# Mutating a nanobody against an HTH hxlR-type domain-containing protein

A tyrosine in one of the target's loops stands out at this site, with aromatic side chains from the starting nanobody's CDR3 gathered against it. The target is an HTH hxlR-type domain-containing protein from Methanobacteriaceae.

Target sequence: MSNKKCPARQVETLIKVITKRWNLQILYDMFNGKRHFNEFKENKPDLLNKTLSRCLHELESNYLIIKKINSNDEKDTEYILTENGRLLNRVIYDLMVYSMEIDKNNEYFTEEYKKIMKKQAKITLNIE

Starting nanobody: EVQLVESGGGLVQAGGSLRLSCVASGIGSSLDFMAWYRQPPGNERDWVATIFRRGPIYADSVKGRFTVSRDNAKNTLYLQMNSLEPEDTATYYCWDFESFIWGQGTLVTVSS

Folding the sequences together gives this model.
């Protein structure tokens, strides 16, 4: 059942996609300049090829990314944020900030650490 | 596990230069998101610089004098320190934002 007149219900569908274990991290990787399949696996030892393929397909099916095959070589495949995907930058930023604020017992989330993380994240996510 | 080993500290006169190294090792180690911190004698640890994929950022007190860089082939993070001042005297630590691991530190002493 679709409710095109209710933004809150439309957000529900998007939330199910972006809250899956790897999808948000893959989107963040793309803001960080990663575009190739192997790049998304960096520093994710638990991310299997089958799982990554499924995540990329899901993100593409939801119009957040596109798969670009260079005309010279089909193995030179890139995954690129769409305009819709790029609009998630502030959502990702606010979720990062929120997660640091609610984890009150985390000894690593000092005020200095949070300032550094926010500064870095604004650059990565192209936020003024 | 991830291990970080700093080196290159020592005694240097004011106005001098020194290059610190931080070698990362172990399963899951990377140089994707790293920082340099320093702890002056009798003081708390201060942030110096952070390196990430979209570029480095620096504390105001070192901007223009210090440069952070990395060599992925050697799995090594560098801190080039120029125009050193006595206020730069500290134990310098590297930090990995992904594993939350500190190195052991390397002492830099800047004499006047």
């Amino acid at each position: 059942m679709s409710n095109k007149k209710c933004p809150a219900r439309q957000v529900e569908t998007l939330i199910k996609v972006i809250t899956k274990r790897w999808n948000l991290q893959i989107l963040y990787d793309m803001f960080n300049g990663k575009r190739h399949f192997n790049e998304f696996k960096e520093n994710k030892p638990d991310l299997l090829n089958k799982t990554l393929s499924r995540c990329l397909h899901e993100l593409e099916s939801n119009y957040l990314i596109i798969k670009k095959i260079n005309s010279n070589d089909e193995k030179d495949t890139e995954y690129i944020l769409t305009e819709n995907g790029r609009l998630l930058n502030r959502v990702i930023y606010d979720l990062m900030v929120y997660s640091m604020e609610i984890d009150k017992n985390n000894e690593y989330f000092t005020e200095e650490y949070k300032k550094i993380m926010k500064k870095q994240a604004k650059i990565t996510l192209n936020i003024e | 596990e991830v291990q970080l080993v700093e080196s290159g500290g020592g005694l240097v006169q004011a106005g001098g230069s020194l290059r610190l190294s931080c070698v990362a090792s172990g399963i899951g180690s990377s140089l994707d998101f790293m920082a340099w911190y320093r702890q002056p004698p009798g003081n708390e640890r201060d942030w110096v610089a952070t390196i990430f994929r979209r570029g480095p950022i620096y504390a105001d007190s070192v901007k223009g004098r210090f440069t952070v860089s990395r060599d992925n082939a050697k799995n090594t993070l560098y801190l080039q320190m120029n125009s050193l001042e006595p206020e730069d005297t500290a134990t310098y630590y590297c930090w990995d934002f992904e594993s939350f691991i500190w190195g052991q530190g390397t002492l830099v002493t800047v004499s006047s």

All structures and binding outcomes here come from computational prediction, and none has been measured. Residues are numbered sequentially along each chain, without an antibody numbering scheme. Each design is made from and compared with the best one so far, called the template.

## 1. F33Y+R53K+F100W

In the starting binder, Phe33 rests on target Met117 and Gln120, and Phe100 on that loop tyrosine, Tyr108. Binder Arg53 lies against target Asn32 and Lys34, hydrogen-bonds to the Asn32 backbone and forms a salt bridge with Glu39.

Predicted affinity is far lower, so the template stays. No reliable pose emerges, and the loss cannot be assigned to any one of these conservative-looking mutations.

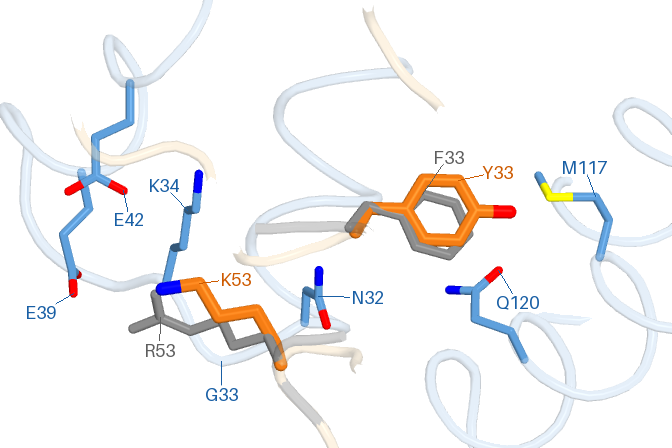
R53K and F33Y laid onto the earlier pose near target Asn32, Glu39, Met117 and Gln120, with old side chains gray, new ones orange and target residues blue. In every panel, a dashed line is a polar contact in that particular model; some don't hold up in repeat predictions, and the text doesn't count them.

## 2. S30Q+R54T

Ser30 in CDR1 hydrogen-bonds to target Asn43. Arg54 in CDR2 touches target Asn32 and Thr124 and hydrogen-bonds to Asn126 and the Phe31 backbone.

This design ranks much lower and is dropped, with no trustworthy pose to inspect. Threonine may be too short to replace arginine's contacts, though S30Q could also contribute.

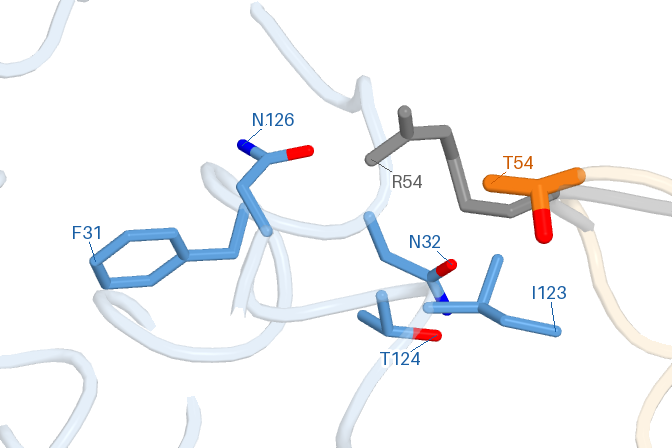
R54T laid onto the earlier pose beside target Phe31, Asn32, Thr124 and Asn126.

## 3. F100H

Phe100 in CDR3 sits against target Tyr108.

The mutation is predicted to improve binding and enters the template. Histidine keeps the Tyr108 contact, while binder Glu98 loses its hydrogen bond to target Asn43. A smaller, more polar ring may suit this loop, but the contacts alone do not explain the gain.

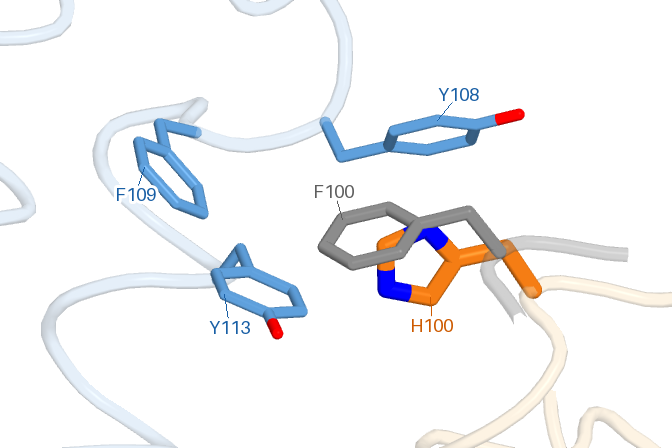
F100H with target Tyr108, Phe109 and Tyr113.

## 4. I57V

Ile57 in CDR2 leans on Lys119, in a target helix.

The predicted effect is strongly negative, and isoleucine stays. The variant cannot be placed with confidence. Valine is only one carbon smaller, which suggests that packing against this helix depends on isoleucine's full reach.

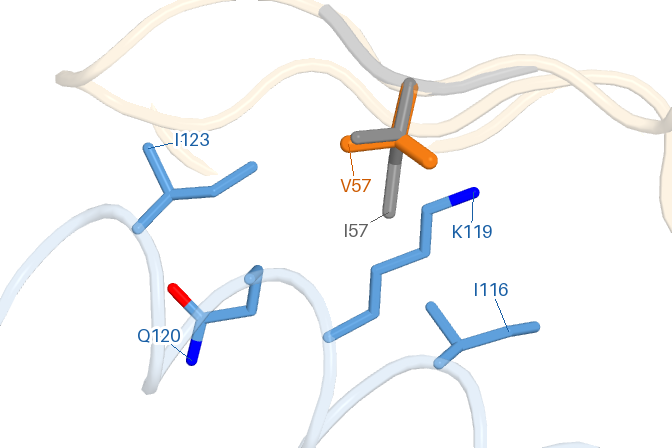
I57V superimposed on the earlier pose near target Ile116, Lys119, Gln120 and Ile123.

## 5. W95I

Trp95 in CDR3 lies against target Tyr108.

Isoleucine comes out far behind in the prediction and is discarded. There is no dependable pose, but a branched aliphatic side chain may be a poor substitute for a flat ring, either at the interface or in supporting CDR3.

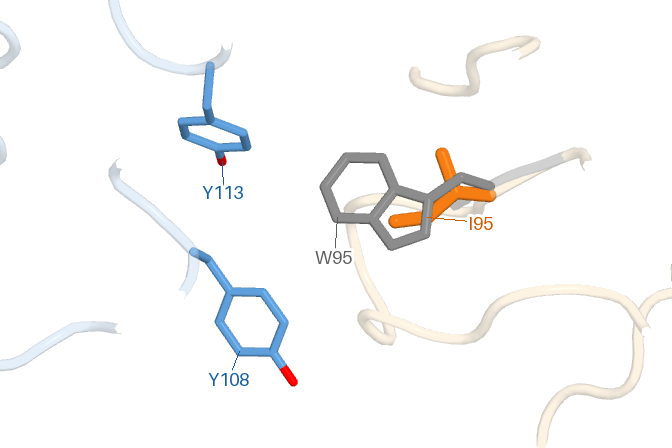
W95I laid onto the earlier pose with target Tyr108 and Tyr113.

## 6. F52R+R54Y+F97H

In CDR2, Phe52 covers target Gln120 and Ile123, while Arg54 touches Thr124 and hydrogen-bonds to the Phe31 backbone. Phe97 in CDR3 meets target Tyr113 and Met117.

The design ranks lower, leaving the template unchanged. It adopts a different pose, in which binder Arg52 only grazes Ile123. Binder Tyr54 contacts target Gly33 and hydrogen-bonds to Arg35, and binder His97 contacts target Tyr28 and hydrogen-bonds to Asn32. Replacing both phenylalanines with polar residues may loosen the hold on the helix.

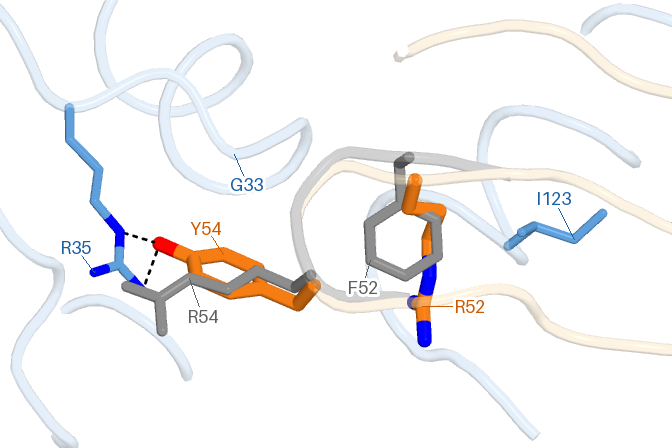
R54Y and F52R near target Gly33, Arg35 and Ile123, with the old binder laid onto the new pose.

## 7. Y58F

Tyr58 in CDR2 makes only glancing contact with target Lys119.

Predicted affinity is about the same, so tyrosine stays. Phenylalanine is equally peripheral, suggesting that the hydroxyl contributes little. Binder Arg54 picks up hydrogen bonds to target Asn126 and the Thr124 backbone without evident benefit.

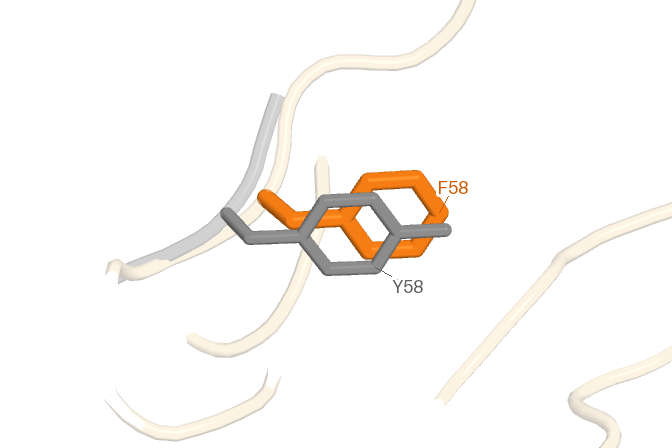
Y58F, with no target residue near enough to draw.

## 8. F52V+R53K+F97Y

Binder Phe52 contacts target Gln120 and Ile123, binder Arg53 lies along target Asn32 and Lys34, and binder Phe97 meets target Tyr113 and Met117.

Together the mutations are predicted to impair binding, and none is kept. The pose shifts: Val52 meets target Asn32, Lys53 touches target Gly33 and pairs with Glu39, and Tyr97 contacts target Tyr28, Met117 and Gln120. Binder Phe33 leaves target Met117, and framework Trp47 leaves target Ile116. That lost hydrophobic packing may outweigh the new contacts, which include a salt bridge from binder Glu44 to target Lys115.

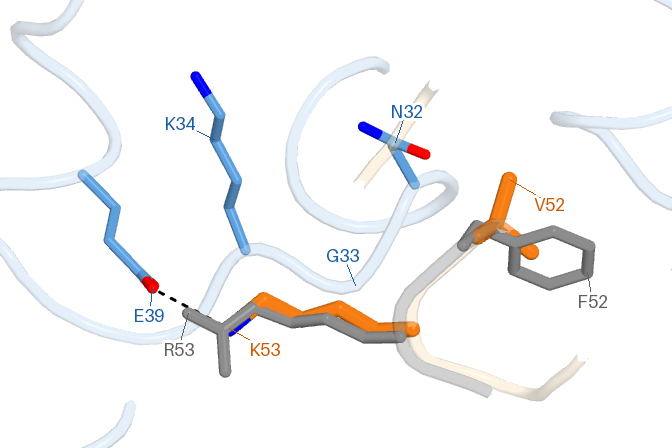
R53K and F52V near target Asn32, Gly33, Lys34 and Glu39, with the old binder laid onto the new pose.

## 9. R54K+W95Y

Binder Arg54 reaches target Thr124 and the Phe31 backbone, while binder Trp95 rests on target Tyr108.

This pair comes out ahead in the prediction and joins the template. Lys54 lies against target Asn32 and Thr124 without the backbone hydrogen bond. Tyr95 just brushes target Tyr113, which binder His100 now contacts too. Keeping a long cation and an aromatic ring may explain why the pair is tolerated, but neither mutation can be credited alone.

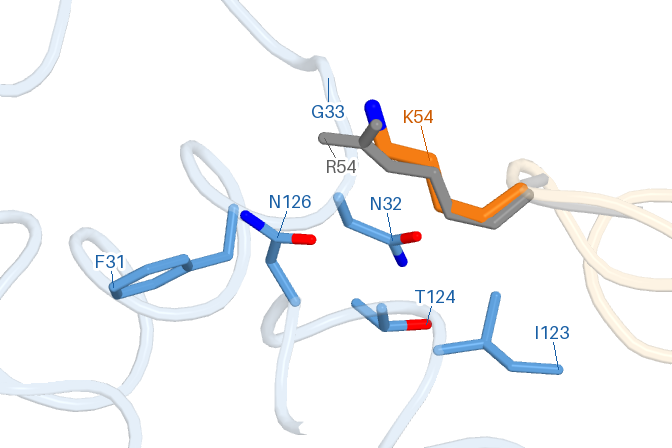
R54K among target Phe31, Asn32, Thr124 and Asn126.

## 10. F52G

The ring of binder Phe52 lies across target Gln120 and Ile123.

With glycine, predicted affinity is lower, and the mutation is dropped. Gly52 scarcely reaches Gln120. Binder Lys54 gains contact with target Ile123 and hydrogen bonds to the Phe31 and Thr124 backbones, apparently too little to offset the empty space or a more flexible CDR2.

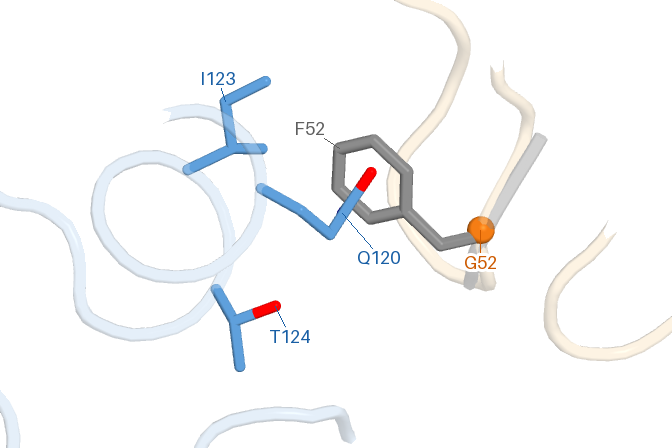
F52G facing target Gln120, Ile123 and Thr124.

## 11. S30R+F52N+P56S

Binder Ser30 and Pro56 have no consistent target contact in this template, and Phe52 still covers target Gln120 and Ile123.

The predicted effect is positive, and all three mutations carry forward. Asn52 hydrogen-bonds to target Asn32, Gln120 and Thr124. Arg30 forms a salt bridge with target Glu42, while Ser56 only skims Gln120 and Ile123. Binder Asp32 gains a salt bridge with target Lys34, although binder Trp47 loses its backbone hydrogen bond to target Glu112.

An amide both donates and accepts hydrogen bonds, so Asn52 plausibly satisfies polar groups that phenylalanine could only cover. This design does not isolate its share of the gain.

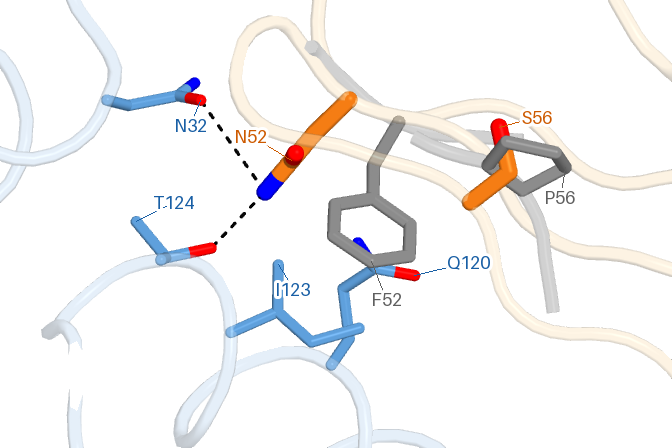
F52N and P56S with target Asn32, Gln120, Ile123 and Thr124.

## 12. D32N+N52F

Asp32 in CDR1 pairs with target Lys34 but sits near the like-charged Glu42. Binder Asn52 hydrogen-bonds to target Asn32, Gln120 and Thr124.

The design ranks lower and is set aside. In a shifted pose, Phe52 lies on target Ile116, Lys119, Gln120 and Ile123, while the binder's new Asn32 hardly reaches Gln120. Binder Arg53 loses its hold on target Asn32. Extra packing on the helix seems a poor trade for the polar network.

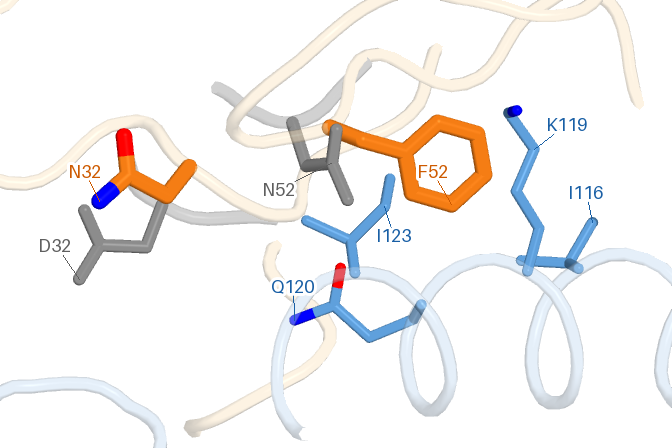
N52F and D32N with target Ile116, Lys119, Gln120 and Ile123, the old binder laid onto the new pose.

## 13. E98D+S99R

In CDR3, Glu98 rests against target Asn43, and Ser99 has no stable partner.

Predicted affinity is higher, making this the template. Asp98 and Arg99 both hydrogen-bond to Asn43. Binder Asp32 also gains a hydrogen bond to target Asn32 and no longer crowds Glu42. Better polar pairing and less repulsion could each contribute.

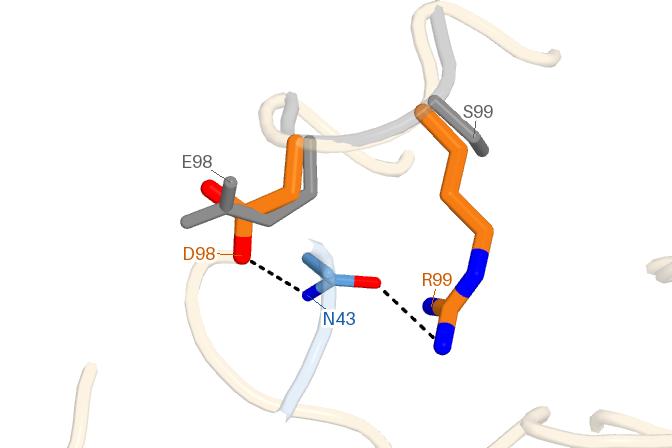
E98D and S99R beside target Asn43.

## 14. D32N

Binder Asp32 now hydrogen-bonds to target Asn32 and forms a salt bridge with Lys34.

The prediction is essentially unchanged, and aspartate stays. Asparagine keeps the hydrogen bond and gives up the salt bridge, so the charge appears dispensable. This points to N52F as the likelier cause of the loss in design 12, although the templates differ.

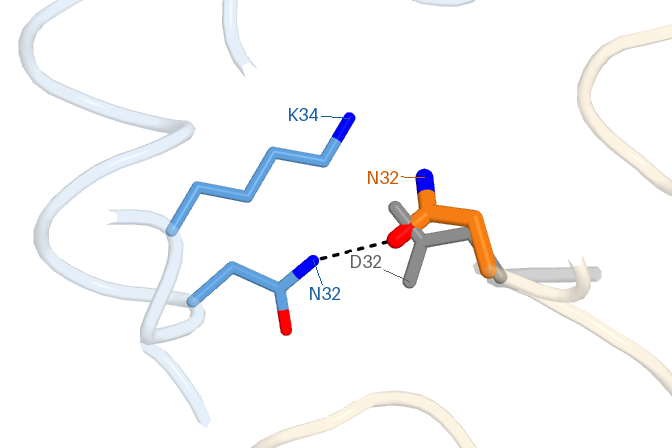
The binder's D32N next to target Asn32 and Lys34.

## 15. S29A+Y95W

Ser29 in CDR1 has no lasting target contact, and binder Tyr95 lightly touches target Tyr108.

This design ranks about level with the template and is not adopted. Ala29 stays unengaged, while Trp95 restores fuller packing on Tyr108. Either aromatic residue seems adequate at position 95, hinting that R54K mattered more in design 9.

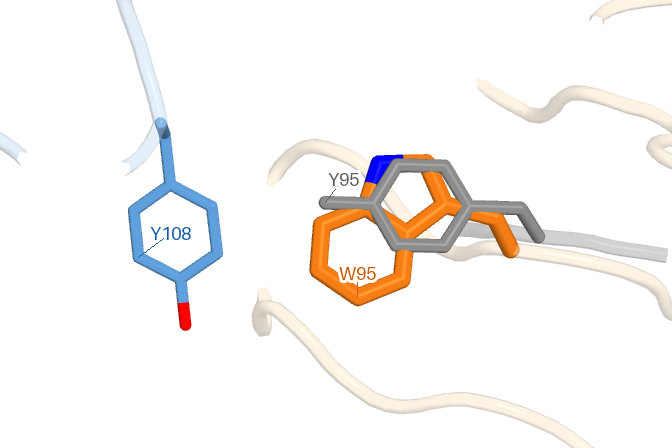
Y95W against target Tyr108.

## 16. D98S

Binder Asp98 touches target Asn43 and hydrogen-bonds to it.

The predicted effect is neutral, so the template stands. Serine keeps the contact without the hydrogen bond, suggesting that neither this bond nor the negative charge is essential.

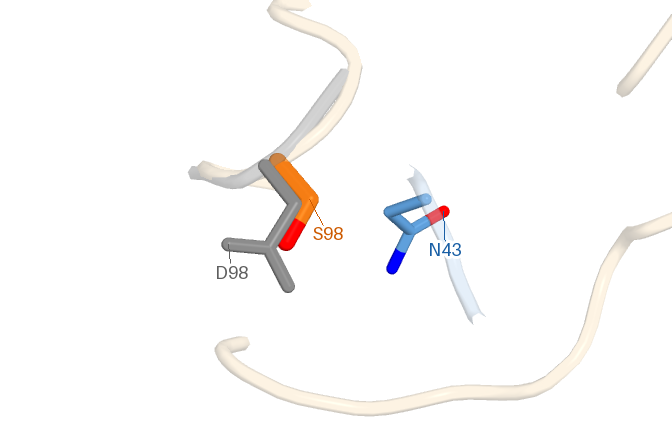
D98S beside target Asn43.

## 17. R30Y+R99D

Binder Arg30 only grazes target Glu42 in this template, while binder Arg99 hydrogen-bonds to target Asn43.

Predicted affinity hardly moves, and neither mutation is kept. Tyr30 settles against Glu42, and Asp99 makes only slight contact with Asn43. Both positions may be permissive, or a gain at one may cancel a loss at the other.

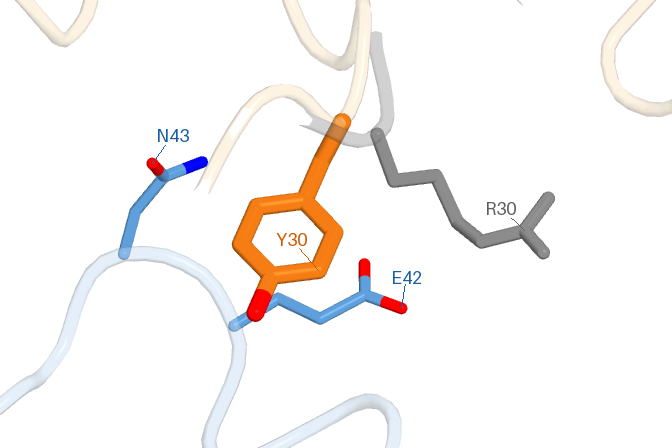
R30Y near target Glu42 and Asn43.

## The best design and what the predictions favor

Design 13 is the best overall and ranks far higher than the start in the prediction. It carries S30R+F52N+R54K+P56S+W95Y+E98D+S99R+F100H, and its interface is modelled with confidence.

Final nanobody: EVQLVESGGGLVQAGGSLRLSCVASGIGSRLDFMAWYRQPPGNERDWVATINRKGSIYADSVKGRFTVSRDNAKNTLYLQMNSLEPEDTATYYCYDFDRHIWGQGTLVTVSS

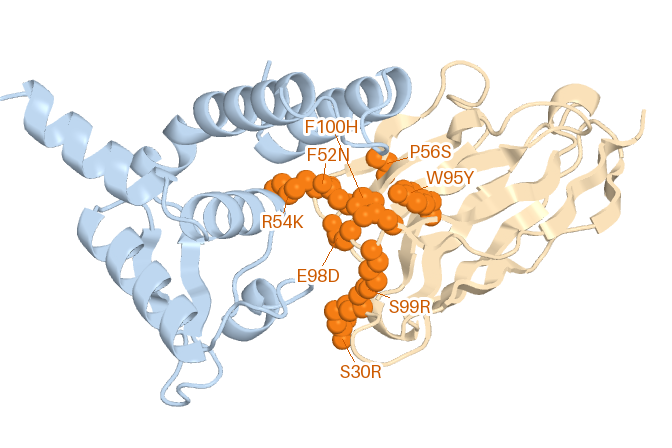
The final complex, with the target pale blue, the binder pale orange and side chains that differ from the start shown as orange spheres.

The predictions favor a polar center in CDR2. Asparagine at binder position 52 links target Asn32, Gln120 and Thr124, while binder Thr50 and the Gly55 backbone also hydrogen-bond to Gln120. Long, positive side chains sit alongside: binder Arg53 pairs with target Glu39 and Glu42, and binder Lys54 lies on target Phe31, Asn32 and Thr124.

Around that center, the favored binder keeps hydrophobic side chains on the target helix: Phe33 on Met117 and Gln120, Trp47 on Ile116, Ile57 on Lys119, Gln120 and Ile123, and Phe97 on Tyr113 and Met117. Of these, only Ile57 is tested alone. Near target Tyr108, the predictions prefer histidine to phenylalanine at binder position 100 and accept tyrosine or tryptophan at 95. Binder positions 29, 30, 32, 58, 98 and 99 appear more tolerant.

The clearest changes to avoid are shortening Ile57, putting isoleucine in place of the ring at 95 and stripping position 52 to glycine. Designs with lysine at 53, an uncharged residue at 54 or a replacement for Phe33 or Phe97 also fall behind in the predictions, though always alongside other mutations.